Fitting a nanobody to a bacterial ABM domain protein

A helical proline is the landmark of the site explored here, on a bacterial ABM domain-containing protein. Around it, the mostly helical surface mixes small hydrophobic side chains with charged ones.

The target sequence: MASSLFRTRESPWTRRGPHRGCSTLSWNPHDRSGYSRGGLRHVGRYEGVTMLAMWVKVRVKPQLRQRFLEAIEVDALGSERDEPGCLRFNVLQDERDENVYYFYEVYEDQAALEAHRTMPHYAVWRAAADTLDGPAEATRCKTVFPAGRAYWAKP

The starting nanobody, numbered sequentially rather than by an antibody scheme: EVQLVESGGGLVQPGGSLRLSCAASGRISSDNYMGWYRQAPGKGRELVAGITNDGRPFGYADSVKGRFTISRDNAKNTLYLQMNSLRPEDTAVYYCAFLNIDRSGGTTRQYTYWGQGTLVTVSS

Predicted starting complex, target first:
């Protein structure tokens, strides 16, 4: 294990072991710039390079909120730091119901999502399932725009 | 910062038992998690079981429930896995994982450390 792994750095590329889960999706700006100006213009634009997103709604038990937040923070920070294939992990609170939270997770592809589920930070989140009031509700999505991996790359 | 030393792997017949150990040392925060993972040849890595700082097990793989027991000794910062009734499909490299979490100061700092792995072979 390299000693540099004990440091948090801002570049997603400095956390690499082998570049596993990095998308091999060929992104080609040419596909957008030259694509049809006839009646079908822009359709292929939205079918180009896409990422896998998970939209997750949870309800928490109010008395266990701090434990919930600590666990999901570990999962979110670990995912963005240690998983080259996890492009976003954002935790949002519903303004109209403080006990409802949403996770917005974006992965390069299915392999990246599967890798996420093997990580110790994910296991920490699983250990906090009893903080939830009812089951998590997850919706699997594809990104539509912005297109291209460059926008999705982490700072 | 955190060093992990695994031991206890080896060759064993089906139905046998092994006990794995993982000693952690270095800059260990009071807020941490430990776990055993395994990777069989040609397979992805999977969680075998995790354990919280205060010793609560979680996340046992379905295939090991009732046969494996995770535990830890916080005075020694050592993680254990008691593996009973071993089967050929338990053959894998077993890895210790340590997730160190420091919430002091204004920013959470966390790091995951992995051991080098110890081979368990279950074969007649």
């Amino acid at each position: 294990m390299a000693s540099s792994l004990f440091r948090t750095r801002e570049s997603p590329w400095t956390r690499r072991g082998p570049h596993r889960g990095c998308s091999t999706l060929s992104w080609n700006p040419h596909d957008r710039s030259g694509y049809s100006r006839g009646g079908l213009r822009h359709v292929g634009r939205y079918e180009g390079v896409t990422m896998l997103a998970m939209w997750v709604k949870v309800r928490v038990k109010p008395q266990l909120r701090q434990r919930f937040l600590e666990a999901i923070e570990v999962d979110a920070l670990g995912s963005e730091r240690d998983e080259p294939g996890c492009l976003r992990f954002n935790v949002l609170q519903d303004e109209r119901d403080e006990n409802v939270y949403y996770f917005y997770e974006v992965y390069e592809d299915q392999a990246a999502l599967e890798a996420h589920r093997t990580m110790p930070h994910y296991a920490v989140w699983r250990a906090a399932a009893d903080t939830l009031d009812g089951p998590a509700e997850a919706t699997r999505c594809k990104t539509v725009f912005p297109a291209g991996r460059a926008y999705w790359a982490k700072p | 910062e955190v060093q992990l030393v695994e031991s206890g792997g080896g060759l064993v017949q089906p139905g046998g038992s092994l006990r794995l150990s993982c000693a952690a040392s270095g800059r260990i925060s009071s807020d941490n998690y430990m776990g055993w993972y395994r990777q069989a040849p040609g397979k992805g890595r999977e969680l075998v079981a995790g354990i919280t700082n205060d010793g609560r097990p979680f996340g046992y793989a379905d295939s090991v429930k009732g046969r494996f027991t995770i535990s830890r000794d916080n005075a020694k910062n050592t993680l254990y896995l008691q593996m009973n009734s071993l089967r050929p499909e338990d053959t894998a490299v077993y890895y210790c994982a340590f997730l160190n979490i420091d919430r002091s100061g204004g920013t959470t700092r966390q790091y995951t450390y992995w051991g080098q792995g110890t081979l368990v072979t279950v074969s007649s």

At the start, the binder's framework residues Tyr37 and Trp114 rested against that proline, Pro120. The binder's CDR1 and CDR2 loops met the target near Val124, while CDR3 reached across the target helix from Glu70 to Arg81. All structures and binding outcomes here came from computer prediction, not measurement. Each variant was built on the best design so far, called the reference.

The first variant changed tyrosine 113 to aspartate, at a CDR3 position with no lasting target contact. The result was predicted to be a far looser binder than the reference, and it could not be placed reliably on the target. Direct contacts do not explain this, though the ring may support the loop's shape.

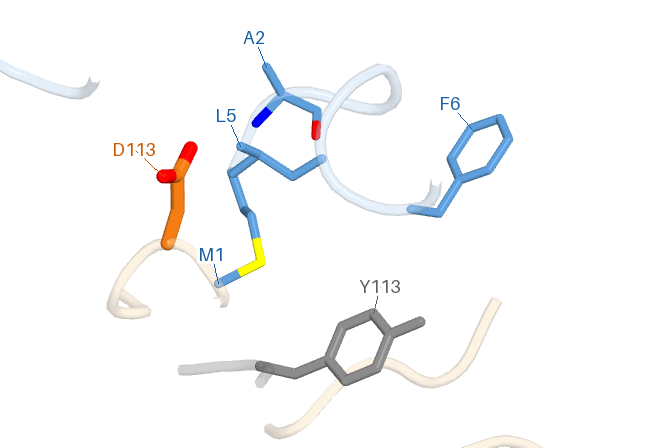
Tyrosine 113 to aspartate, overlaid on the reference pose near target Leu5 and Phe6, with the old side chain gray, the new one orange and target residues blue. Here and below, any dashes link polar atoms that lie close in one sampled model; the text counts only contacts that most of the models share.

Binder Arg103, in CDR3, formed a salt bridge with target Glu73 and lay against Glu70, hydrogen bonding to its backbone. Following the change of arginine 103 to glutamine, predicted binding was greatly reduced. Glutamine held no steady contact, the binder shifted, and its Ile101 and Thr108 lost target Val74 and Glu73, respectively. A shorter, neutral side chain probably cannot anchor the loop to this acidic patch.

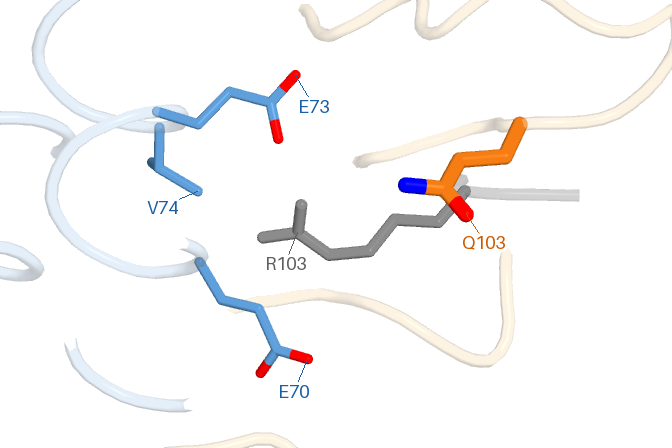
Arginine 103 to glutamine, beside target Glu70, Glu73 and Val74.

Two CDR3 changes came together, alanine 97 to isoleucine and threonine 112 to serine. The alanine only grazed target Pro120, while the threonine packed against it. Modelled binding got better, and this became the reference. In a shifted pose, binder Ile97 pressed on Pro120 and Ser112 hydrogen bonded to target Asp82. Binder Tyr37 gained a hydrogen bond to the target's Thr118 backbone, while Leu99 left target His121. Fuller packing around the proline may have helped, but neither change was tested alone.

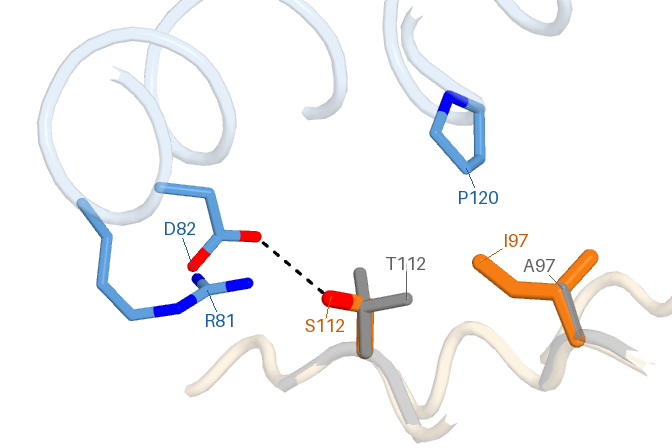
Alanine 97 to isoleucine and threonine 112 to serine, with the old binder overlaid on the new pose near target Arg81, Asp82 and Pro120.

Next came tyrosine 33 to isoleucine, in CDR1, where the ring leaned on target Val124. This nanobody was computed to be a much looser binder than the reference. Isoleucine still reached Val124, but the pose moved, suggesting that a hydrophobic contact alone cannot replace the tyrosine's shape or hydroxyl.

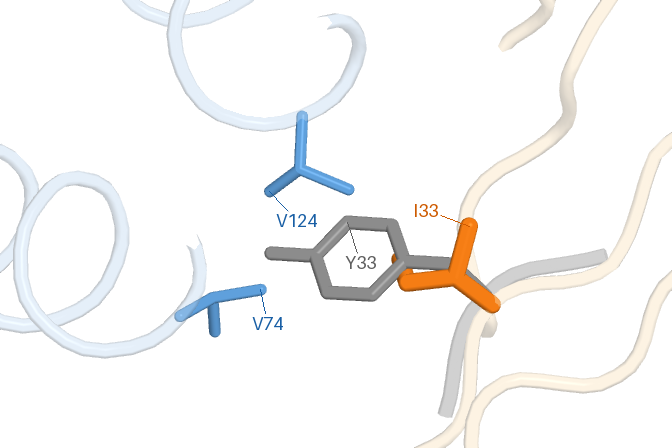
Tyrosine 33 to isoleucine, with target Val74 and Val124.

In the reference, CDR3's Leu99 sat against target Pro120. After the change of leucine 99 to isoleucine, predicted binding was enhanced, and the change was kept. The pose adjusted, and isoleucine touched target Val74 as well as Pro120. Branching closer to the backbone seems to let a side chain of the same size bridge both parts of the site.

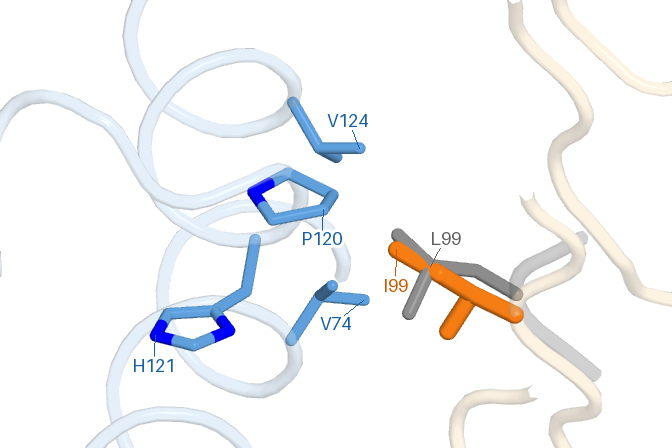
Leucine 99 to isoleucine, among target Val74, Pro120, His121 and Val124.

Changing arginine 103 to leucine revisited the binder's link to target Glu70 and Glu73. Here, modelled binding got much worse, and no dependable pose emerged. Leucine can offer packing but neither a salt bridge nor side-chain hydrogen bonds, which this position appears to need.

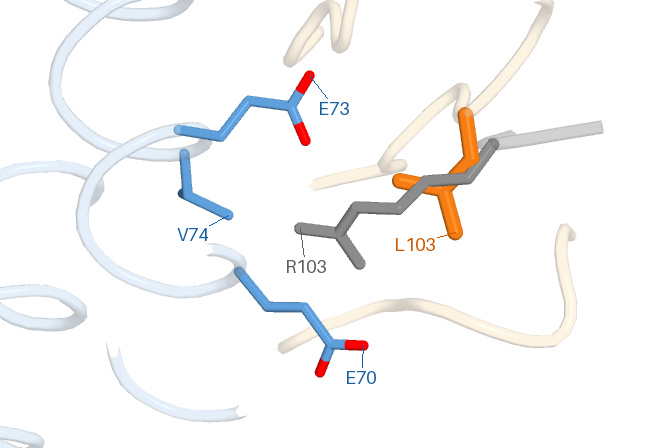
Arginine 103 to leucine, overlaid on the reference pose by target Glu70, Glu73 and Val74.

In CDR2, phenylalanine 58 to leucine replaced a ring that covered target Ala123, Val124 and Ala127. The prediction was a far looser binder. Leucine lost Ala123, the pose shifted, and binder Arg103 came away from target Glu70. Such small target side chains probably leave a shallow surface that a broad ring covers best.

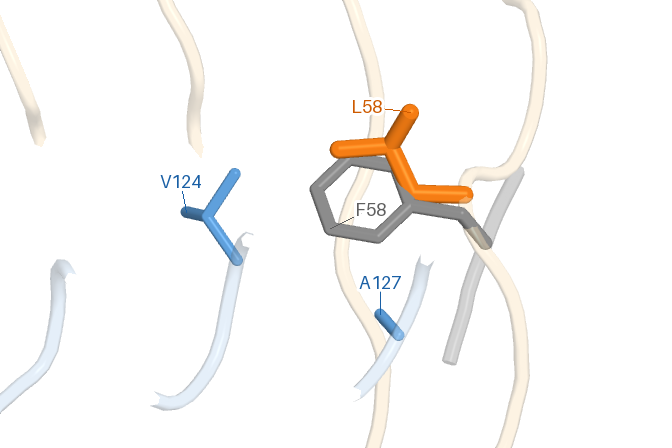
Phenylalanine 58 to leucine, with the old binder overlaid on the new pose by target Val124 and Ala127.

CDR3's Tyr111 lay against target Arg81. Following the change of tyrosine 111 to glutamate, computed binding fell sharply. Despite its opposite charge, glutamate only brushed the arginine in an altered pose. An aromatic face likely suits this arginine better than a flexible acid that is costly to pull out of water.

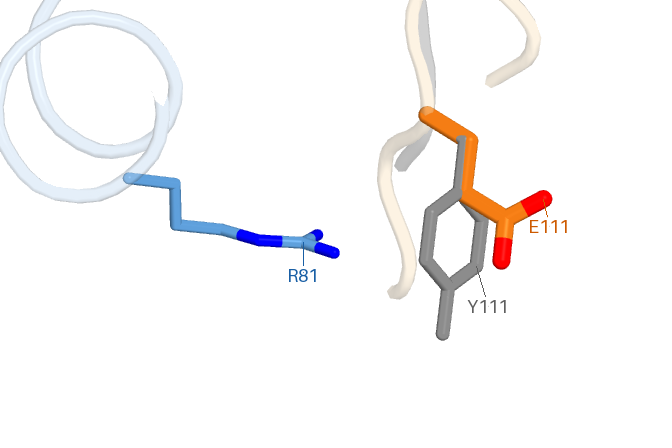
Tyrosine 111 to glutamate, with the old binder overlaid on the new pose at target Arg81.

Binder Arg56, in CDR2, sat close to another positive charge, target Arg67. When it came to changing arginine 56 to aspartate, predicted binding stayed about where it was, and the reference stood. Aspartate removed the like-charge pairing but found no steady partner, so that repulsion was probably minor.

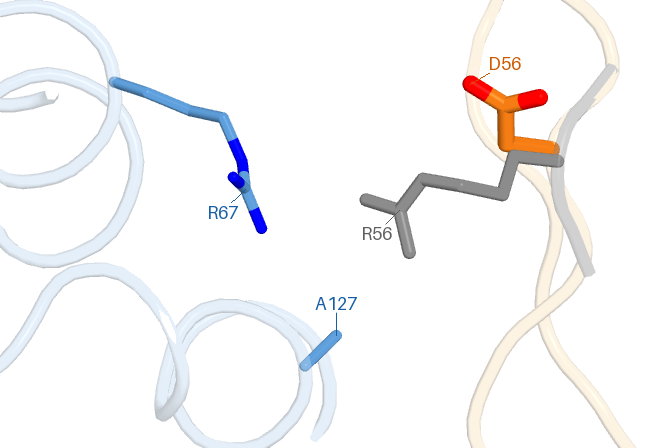
Arginine 56 to aspartate, near target Arg67 and Ala127.

Threonine 108 to lysine altered a CDR3 residue that hydrogen bonded to target Glu73 and packed against it and Leu77. The resulting binder was predicted to be looser than the reference. Lysine kept the packing and formed a salt bridge with Glu73, but binder Arg103 lost its own bridge and its hold on target Glu70. The new charge apparently displaced a more useful one.

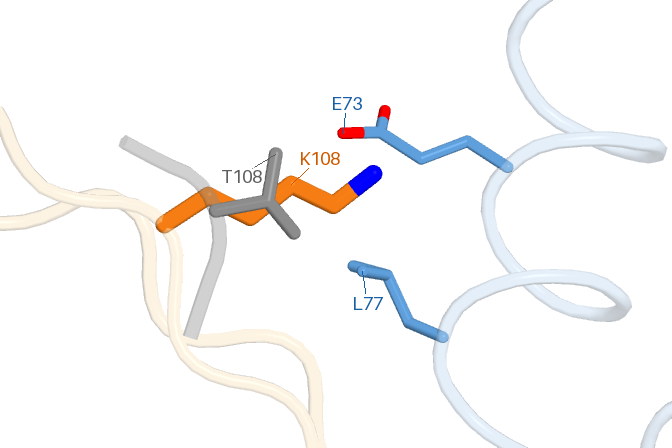
Threonine 108 to lysine, against target Glu73 and Leu77.

Another variant changed arginine 56 to histidine, again replacing the charge near target Arg67. Modelled binding was essentially unaltered, and the change was not kept. Histidine made no lasting contact, consistent with a position that contributes little.

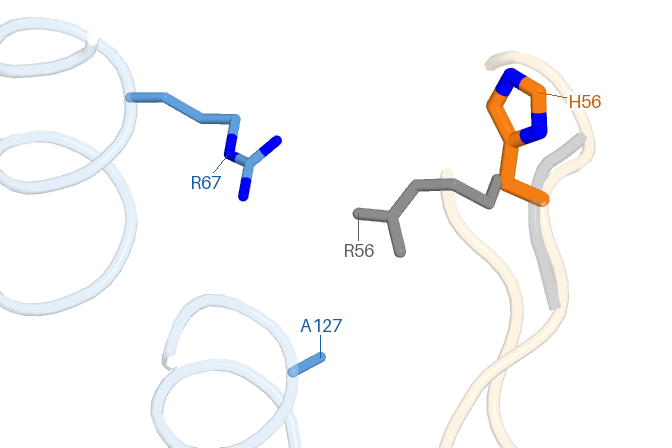
Arginine 56 to histidine, near target Arg67 and Ala127.

Tyrosine 33 to phenylalanine was paired with threonine 108 to tryptophan, the first at target Val124 and the second at Glu73 and Leu77. With this pair, predicted binding got far worse, and the binder's placement was uncertain. Tryptophan may be too bulky, or either lost hydroxyl may matter; the effects cannot be separated.

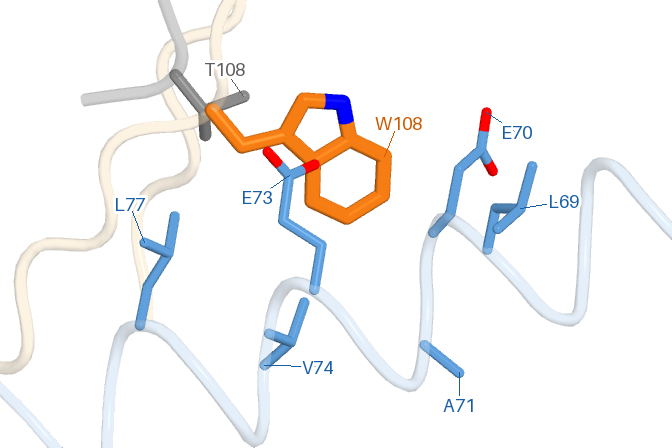
Threonine 108 to tryptophan, overlaid on the reference pose near target Glu70, Glu73, Val74 and Leu77.

Arginine 56 to lysine, near target Arg67, came with threonine 108 to proline, at target Glu73 and Leu77. The outcome was a looser predicted binder. Lysine preserved the like-charge pairing, while proline touched Glu73 without the hydrogen bond or the Leu77 contact. Binder Arg103 also lost target Glu70. Given the tolerance at position 56, proline is the likelier cause, though it was not isolated.

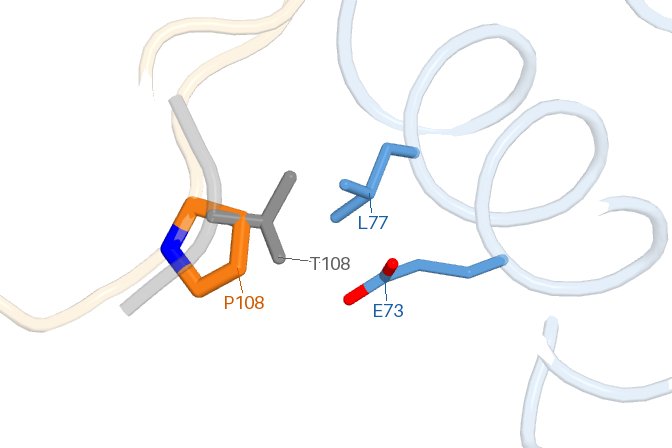
Threonine 108 to proline, beside target Glu73 and Leu77.

Tyrosine 33 to arginine and threonine 108 to asparagine again altered the residues facing target Val124, Glu73 and Leu77. Following these changes, computed binding was greatly reduced, with no trustworthy pose. A charge beside the valine could be costly, and asparagine may fit poorly, but the blame cannot be assigned.

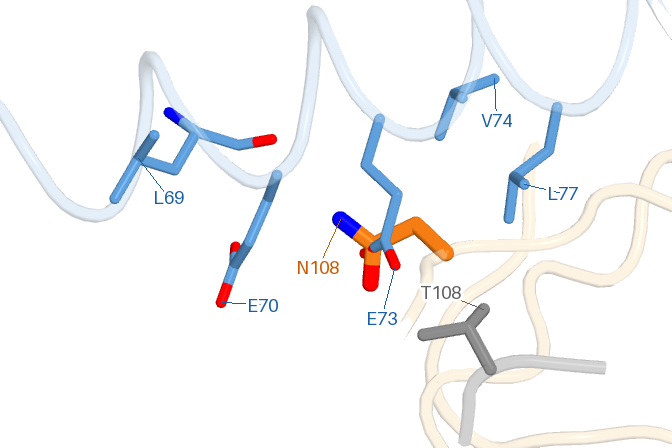
Threonine 108 to asparagine, overlaid on the reference pose near target Glu70, Glu73, Val74 and Leu77.

CDR3's Gln110 touched target Val74 and Leu77, hydrogen bonded to the Val74 backbone, and used its own backbone to bond with target Arg81. With glutamine 110 changed to tryptophan, predicted binding stayed roughly level, so the reference remained. The ring added packing on target Gly78 and Arg81 but gave up the Val74 hydrogen bond. As the pose moved, some contacts formed elsewhere and others broke, including binder Ile99's with Val74. Gains and losses plausibly cancelled.

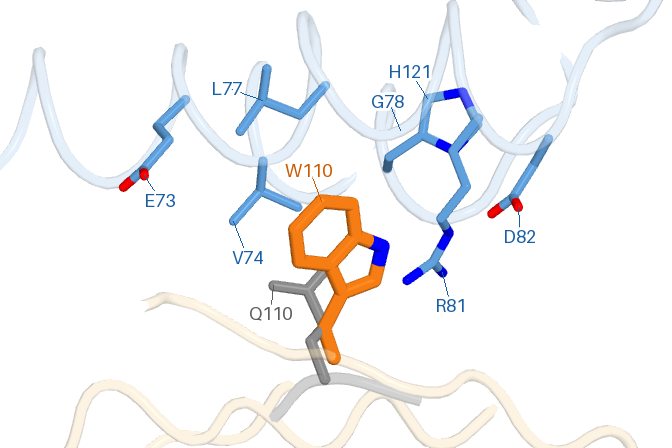
Glutamine 110 to tryptophan, with the old binder overlaid on the new pose along target Val74, Leu77, Gly78 and Arg81.

Phenylalanine 58 to methionine returned to the ring over target Ala123, Val124 and Ala127. The variant was modelled as a much looser binder and had no convincing pose. As with leucine, hydrophobic character seemed insufficient without a flat, rigid ring.

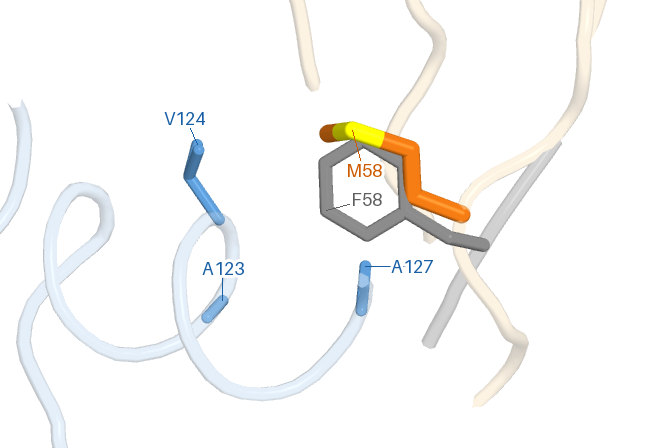
Phenylalanine 58 to methionine, overlaid on the reference pose at target Ala123, Val124 and Ala127.

Binder Ser112 hydrogen bonded to target Asp82. Following the change of serine 112 to threonine, which restored the starting residue, predicted binding was enhanced, and this became the reference. The hydrogen bond survived a shift in pose, and the extra methyl may help hold the hydroxyl in place. This hints that the earlier paired gain owed more to binder Ile97 than to the serine.

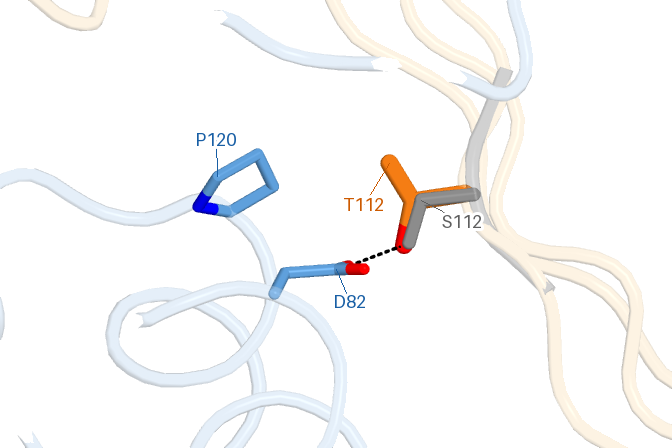
Serine 112 to threonine, with the old binder overlaid on the new pose near target Asp82 and Pro120.

Arginine 103 to glutamine, at target Glu70 and Glu73, was then combined with arginine 109 to aspartate, at a CDR3 position without a steady contact. Computed binding got far worse. Glutamine only skimmed the glutamates, aspartate found no partner, and the shifted pose brought binder Asp31 near the like charge of Glu70. Losing Arg103 had been damaging alone and could explain the result.

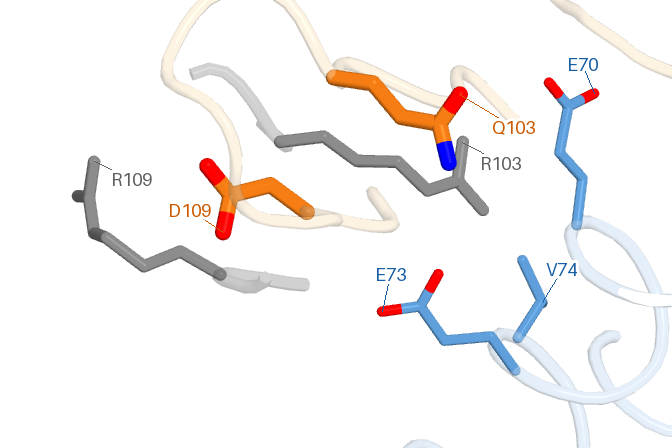
Arginine 103 to glutamine and arginine 109 to aspartate, with target Glu70, Glu73 and Val74.

The best design overall was the variant that restored Thr112. It differed from the start only by alanine 97 to isoleucine and leucine 99 to isoleucine, yet was predicted to bind far better, with a confidently modelled interface.

Its sequence: EVQLVESGGGLVQPGGSLRLSCAASGRISSDNYMGWYRQAPGKGRELVAGITNDGRPFGYADSVKGRFTISRDNAKNTLYLQMNSLRPEDTAVYYCIFINIDRSGGTTRQYTYWGQGTLVTVSS

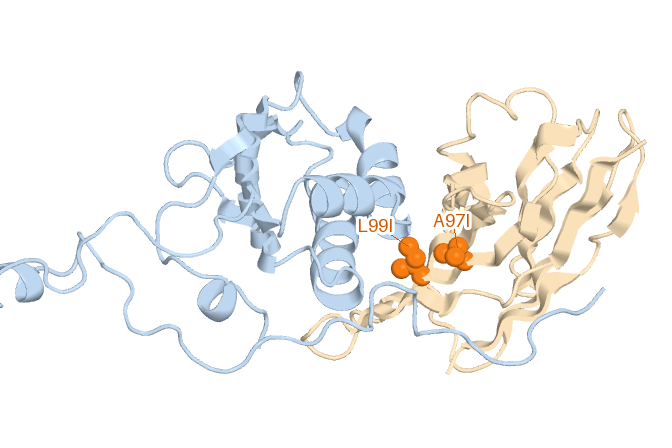
The final complex, with the target pale blue, the binder pale orange and the side chains that differ from the start as orange spheres.

The predictions favor a binder that packs closely around target Pro120 and Val74. Isoleucines at binder positions 97 and 99 did this alongside Tyr37, Ile101 and Trp114, which were never varied. The target's acidic Glu70 and Glu73 were best served by the binder's long, positive Arg103, supported by a small hydrogen-bonding Thr108. Threonine was also preferred over serine at binder position 112, facing target Asp82.

The predictions also favor keeping the binder's aromatic rings: Tyr33 and Phe58 over the patch around target Val124, Tyr111 against target Arg81, and Tyr113 despite its lack of a steady contact. Binder position 56 was tolerant, and 110 accepted tryptophan without benefit. The changes to avoid are swapping those rings for aliphatic or acidic side chains, neutralizing Arg103, and adding a positive charge that competes with it for target Glu73.